# A nanobody against a Flavobacteriia carboxypeptidase regulatory-like domain

The binder covers a surface of β-strands where aromatic and aliphatic side chains lie among charged ones. This surface belongs to a carboxypeptidase regulatory-like domain-containing protein from Flavobacteriia bacterium 40-80, and the binder is a nanobody (VHH).

Target sequence: MKSSNKYILFVLVFVVAFFTGCKPKKDTVAKIYVYNNTNKVIPECRVVLWGKASPDGKGQENVVIYETAYTNSAGEAVFYFSELYQKGMAGVAILNIEAKKGNYNGSGIIKVEEEITNEATVYIAP

Starting nanobody: QVQLVESGGGLVQPGRSLRLSCAASGYTLSGEIVAWYRQAPGKQRELVASIFSNDRTYYADSVKGRFTISRDNGKNTVYLQMNSLKPEDTAVYYCNVVLDDYWGQGTQVTVSS

Numbering is sequential along each chain, with no antibody scheme applied. All structures and binding effects here are computed, not measured.

At the start, the binder's CDR2 lies against target W50, V64 and Y66, while CDR1 and CDR3 reach the charged target residues R46, E98 and K100. Every mutation is in the binder, and each candidate is compared with the parent sequence, the best design so far.

## 1. Does I33→P + V98→P make the association less stable?

Yes, it is predicted to become less stable. Binder I33 in CDR1 rests on target E98, while V98 in CDR3 touches target Y66 and makes a backbone hydrogen bond to target R46. Proline restricts the backbone and lacks an amide hydrogen, so either loop may be distorted. No reliable structure emerges to show which.

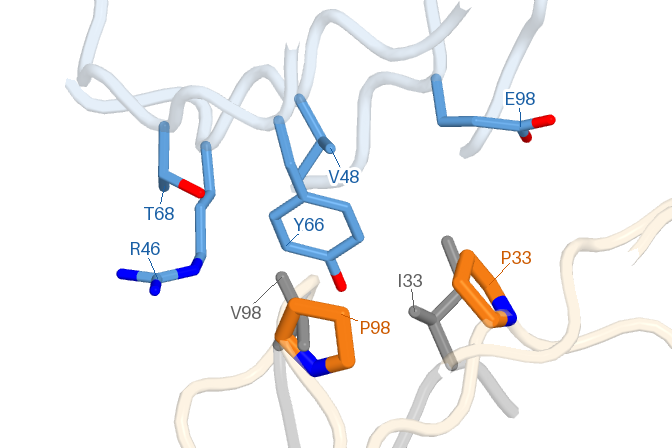
I33→P + V98→P near target R46, Y66 and E98, with old side chains gray, new ones orange and target residues blue. Throughout, dashed lines are the polar contacts of just the one model drawn; the text follows the consensus of the predictions, so the two can differ.

## 2. Could E32→D + F52→W cost the binder some of its grip?

Yes, the predicted grip loosens. Binder E32 in CDR1 forms a salt bridge with target K100, and F52 in CDR2 lies against target W50 and Y66. Aspartate may fall short of the lysine, or tryptophan may crowd the rings, but the candidate's placement is too uncertain to tell.

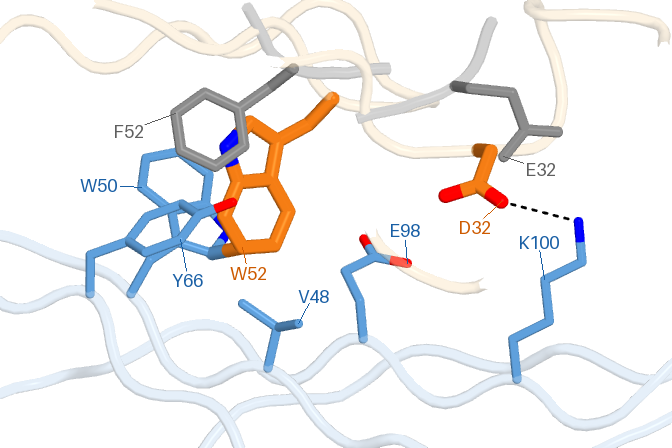
E32→D + F52→W near target W50, Y66 and K100.

## 3. Does Y27→V + A35→E weaken or strengthen binding?

It weakens predicted binding. Both binder positions are in CDR1, where Y27 only grazes target K100 and A35 only grazes target Y66. Such faint contacts do not explain the loss, and the new ones are unresolved.

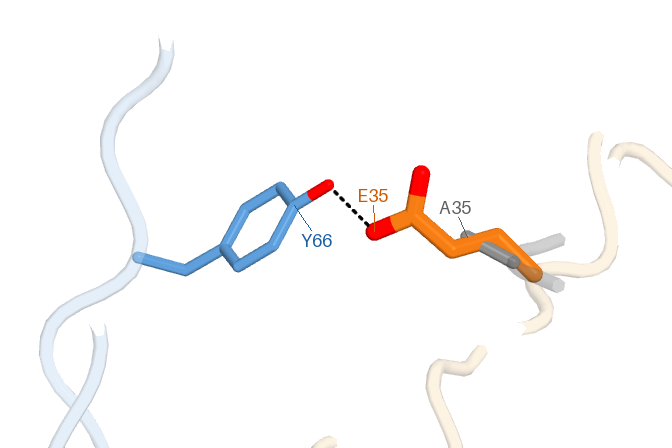
A35→E beside target Y66.

## 4. Does the V98→P + L99→I variant hold onto the target as well as before?

No, it is expected to hold on less well. In CDR3, binder V98 bonds to target R46 through its backbone, and L99 nestles against target V48, E98 and K100. Proline and β-branched isoleucine could each reshape this stretch. The model finds no dependable fit, and neither mutation can be blamed alone.

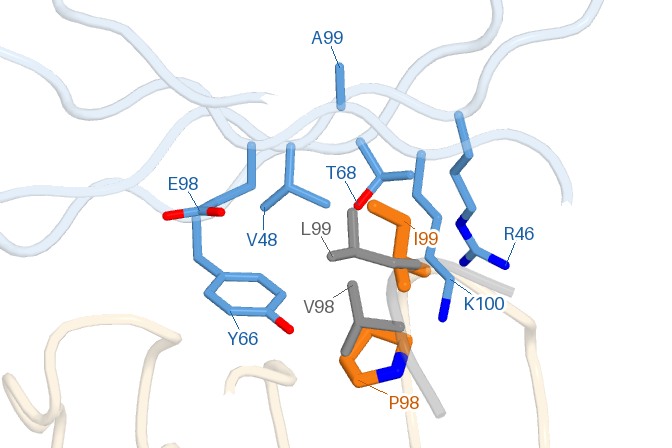
V98→P + L99→I near target R46, V48, Y66 and K100.

## 5. Can you tell me if L99→R compromises binding?

Yes, modelled binding is compromised, and no clear arrangement of the complex appears. Binder L99 covers target V48 and lies along target E98 and K100. Arginine could in principle pair with that glutamate, but it probably suits the nonpolar patch poorly and brings positive charge close to the lysine.

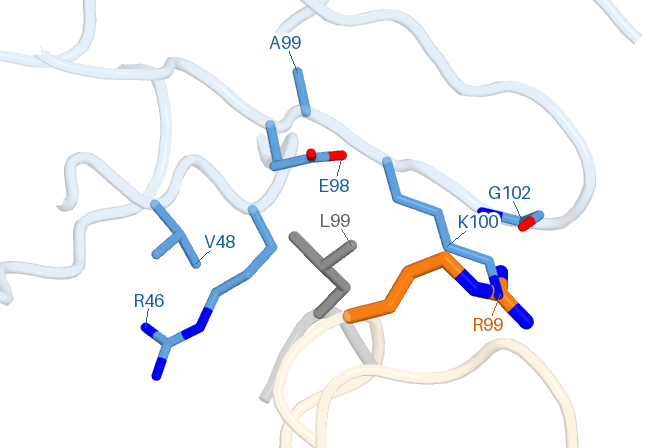
L99→R laid onto the parent's pose, near target R46, V48, E98 and K100.

## 6. Does D101→G make the association less stable?

Yes, computed stability falls. Binder D101 in CDR3 forms a salt bridge with target R46 and a hydrogen bond with target Y70. Glycine has no side chain for either and adds flexibility, which may be why the binder lacks a well-defined placement.

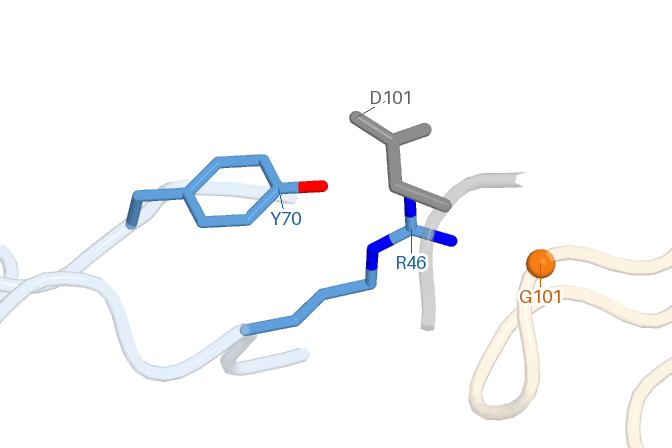
D101→G beside target R46 and Y70.

## 7. Could L99→T cost the binder some of its grip?

Yes, the modelled grip loosens. Threonine is shorter and more polar than leucine, so it probably covers less of target V48 and the carbon stretches of target E98 and K100. Its own contacts cannot be established.

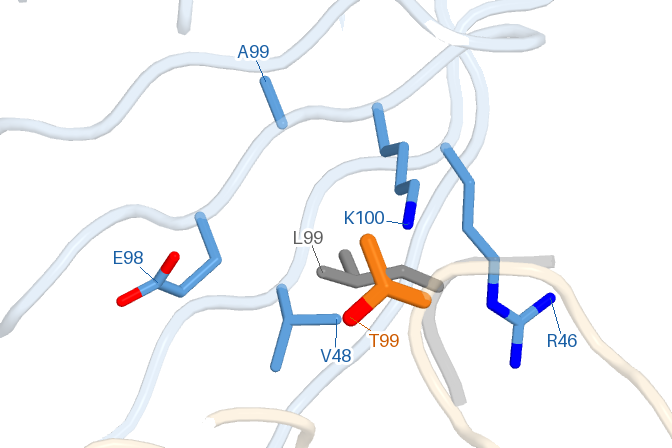
L99→T near target V48, E98 and K100.

## 8. Does D101→S weaken or strengthen binding?

Binding is predicted to weaken, with no trustworthy structure. Serine can hydrogen-bond, but it lacks the charge and reach that binder D101 offers target R46 and Y70. Together with the glycine result, this suggests that the carboxylate matters.

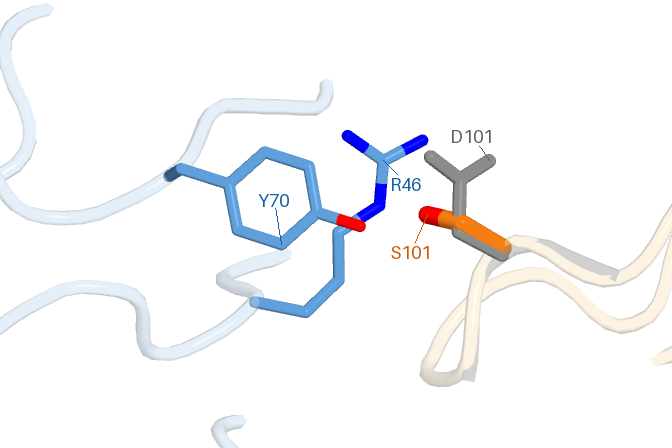
D101→S laid onto the parent's pose, beside target R46 and Y70.

## 9. Does the E32→Y + F52→L variant hold on as well as before?

No, its predicted hold is poorer. Tyrosine at binder position 32 gives up the charge that pairs with target K100, and leucine at 52 removes the ring lying against target W50 and Y66. With the complex unresolved, either could be responsible.

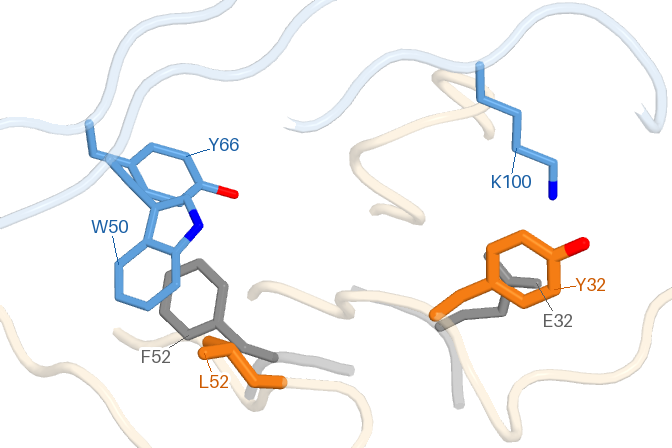
E32→Y + F52→L laid onto the parent's pose, near target W50, Y66 and K100.

## 10. Can you tell me if D100→E compromises binding?

Yes, it does in the prediction. Binder D100 in CDR3 lies against target K100 and forms a salt bridge with it. Glutamate keeps the charge but adds a methylene, so exact reach may matter, although no firm structure confirms this.

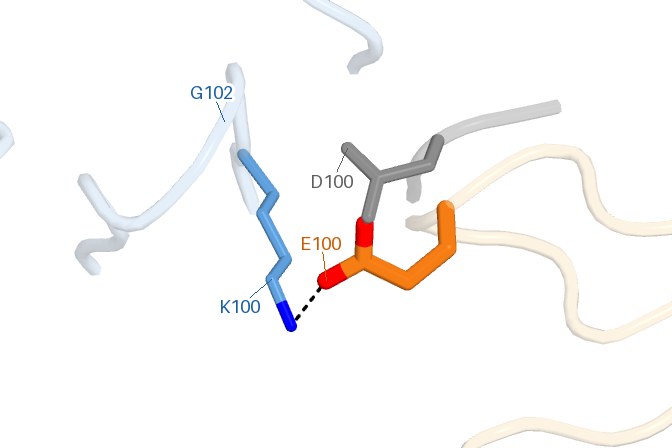
D100→E beside target K100 and G102.

## 11. Does I33→A make the association less stable?

Yes, a less stable association is expected. Alanine removes most of the binder side chain that rests on target E98. The model cannot settle on a placement, but lost packing is a plausible cause.

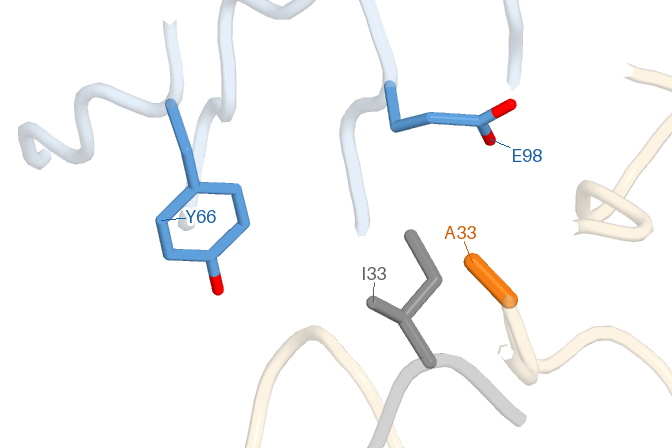
I33→A near target Y66 and E98.

## 12. Could F52→M + V98→E cost the binder some of its grip?

No, the predicted grip becomes far tighter, and this candidate becomes the parent sequence. Flexible binder M52 keeps phenylalanine's contacts with target W50 and Y66 and also reaches target V63. Binder E98 retains valine's backbone bond to target R46 and its packing on target Y66, while adding a salt bridge to the arginine and a hydrogen bond to the tyrosine. A carboxylate seems well suited to this spot, though the two mutations share the credit.

Elsewhere, binder Y58 gains contact with target Y66, and binder L99 with target A99. The improvement comes despite two lost salt bridges, from binder E32 to target K100 and from binder D101 to target R46.

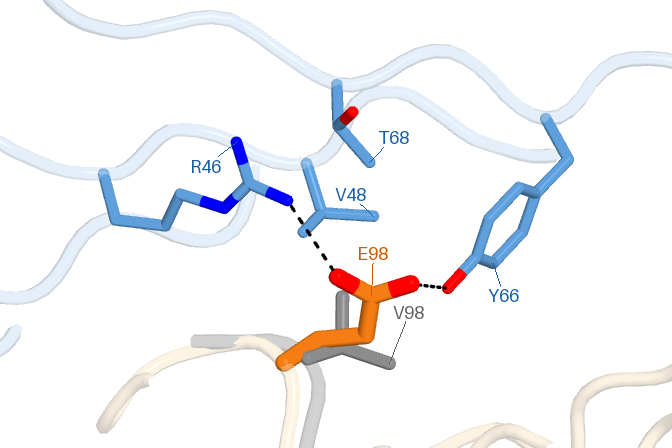
V98→E among target R46, V48, Y66 and T68.

## 13. Does S50→L + T57→V weaken or strengthen binding?

It greatly weakens predicted binding, leaving no credible placement. In CDR2, binder S50 touches and hydrogen-bonds to target Y66, while T57 makes a backbone-to-backbone bond with target V63. Leucine removes the serine hydroxyl and may crowd the tyrosine. Valine could keep the backbone bond, but its effect is not tested separately.

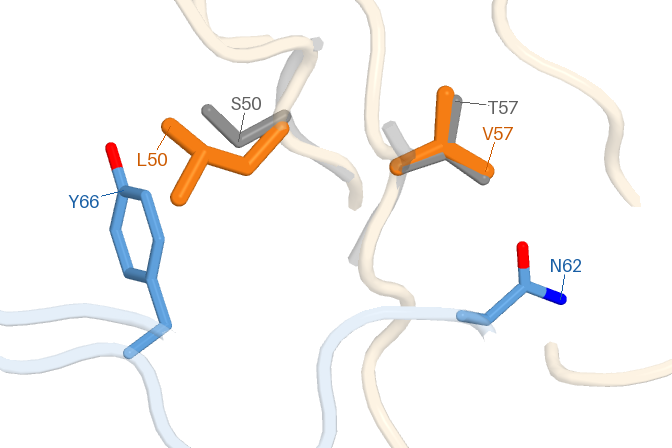
S50→L + T57→V laid onto the parent's pose, near target N62 and Y66.

## 14. Does the L99→W variant hold on as well as before?

No, it is predicted to hold on far less well, and its contacts are undetermined. Binder L99 now sits among target R46, V48, E98, A99 and K100, where an indole ring is probably too bulky. With arginine and threonine also faring worse, this site appears to select for both size and nonpolar character.

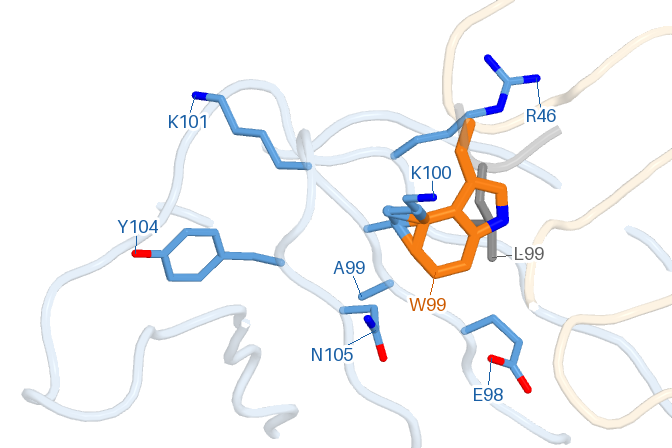
L99→W near target R46, E98, A99 and K100.

## 15. Can you tell me if Y58→L compromises binding?

It doesn't; predicted binding strengthens, and the mutation is carried forward. Binder Y58 in CDR2 lies on target V63 and Y66, whereas leucine meets target W50, K52, V64 and Y66. The smaller, branched side chain seems to settle better into this largely hydrophobic patch.

Binder E32 also regains its salt bridge to target K100. In CDR3, E98 picks up target V48 and D101 packs against target R46, while L99 loses touch with that arginine.

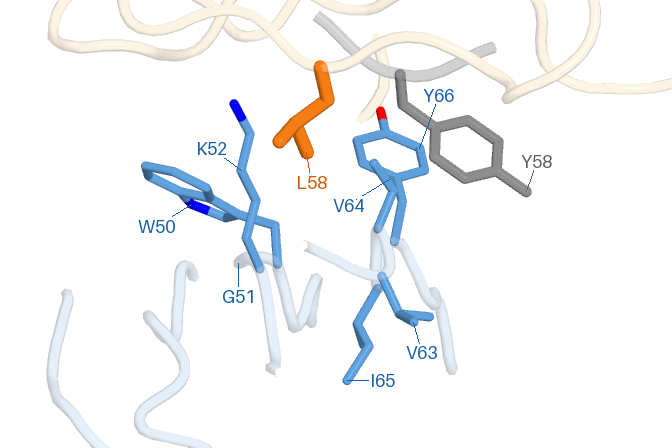
Y58→L among target W50, K52, V63, V64 and Y66.

## 16. Does A35→R + L58→F make the association less stable?

Yes, computed stability drops sharply, and no convincing complex forms. Binder A35 only brushes target Y66, and arginine may find no room there. Phenylalanine returns a ring to binder position 58, possibly upsetting leucine's fit against target W50, K52, V64 and Y66. The two effects cannot be separated.

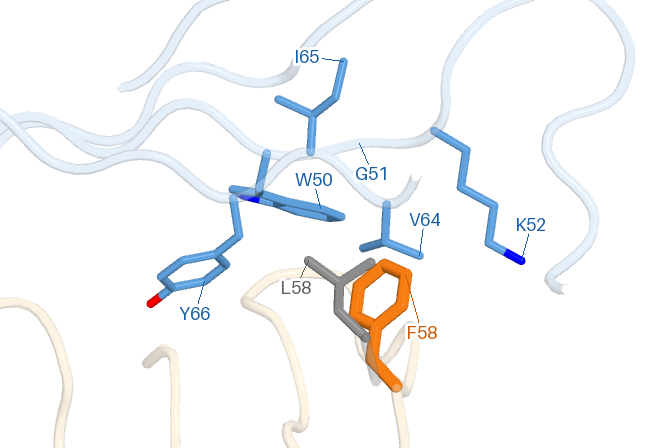
L58→F near target W50, K52, V64 and Y66.

## 17. Could Y27→W + S53→K cost the binder some of its grip?

No, the modelled grip tightens, and both mutations are kept. In CDR2, binder S53 hydrogen-bonds to target E98, whereas lysine lies along that glutamate and forms a salt bridge with it. In CDR1, W27 makes no lasting target contact, where tyrosine grazed target K100. The charge pair is the likelier explanation, though it is not tested alone. Binder D101 also gains packing on target Y70, while binder I33 loses a contact with target Y66.

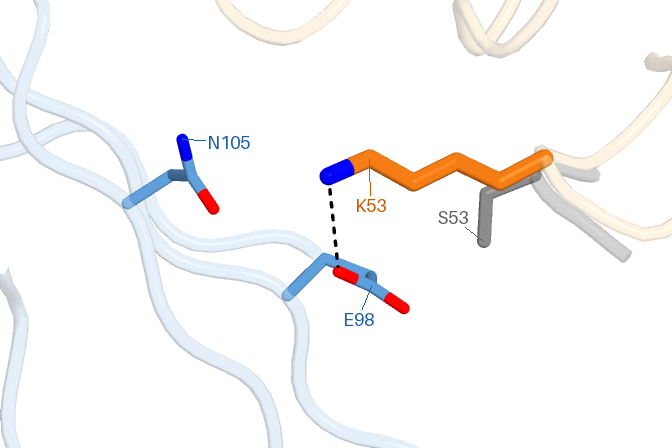
S53→K beside target E98 and N105.

## Which design comes out best?

Candidate 17 does, carrying Y27→W + F52→M + S53→K + Y58→L + V98→E. It is predicted to bind far better than the starting nanobody, with a confidently modelled interface.

Its sequence is: QVQLVESGGGLVQPGRSLRLSCAASGWTLSGEIVAWYRQAPGKQRELVASIMKNDRTLYADSVKGRFTISRDNGKNTVYLQMNSLKPEDTAVYYCNVELDDYWGQGTQVTVSS

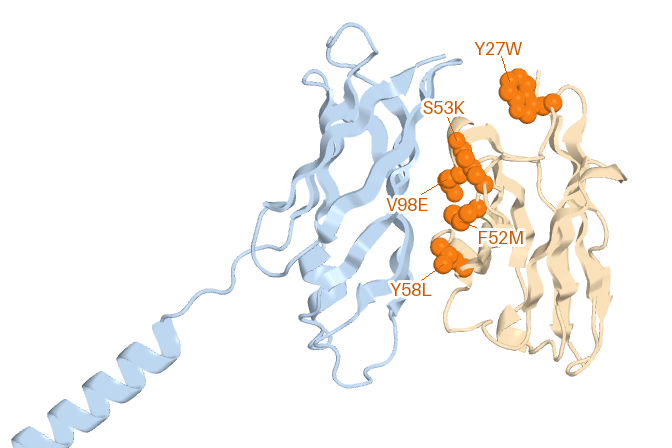
The whole final complex, with the target pale blue, the binder pale orange and side chains that differ from the start as orange spheres.

## What does this target want from a binder?

The predictions favor moderately sized nonpolar side chains over target W50, V64 and Y66. Leucine at binder position 58 has the most direct support. M52 and framework L47 pack around the same patch, and the small, polar S50 hydrogen-bonds to target Y66.

They also favor matched charges. Binder E98 and D101 both pair with target R46 in the final model, and hydrogen-bond to target Y66 and Y70 respectively. Binder D100 pairs with target K100, and binder K53 with target E98. Among these charges, binder L99 and I33 supply nonpolar packing.

The predictions argue against making binder L99 charged, small and polar, or bulky, and against shortening I33, lengthening D100 or removing the carboxylate of D101. Prolines at binder positions 33 and 98, charged residues at 35, leucine at 50 and phenylalanine at 58 also appear in poorer candidates, but only alongside a second mutation, so those warnings are less certain.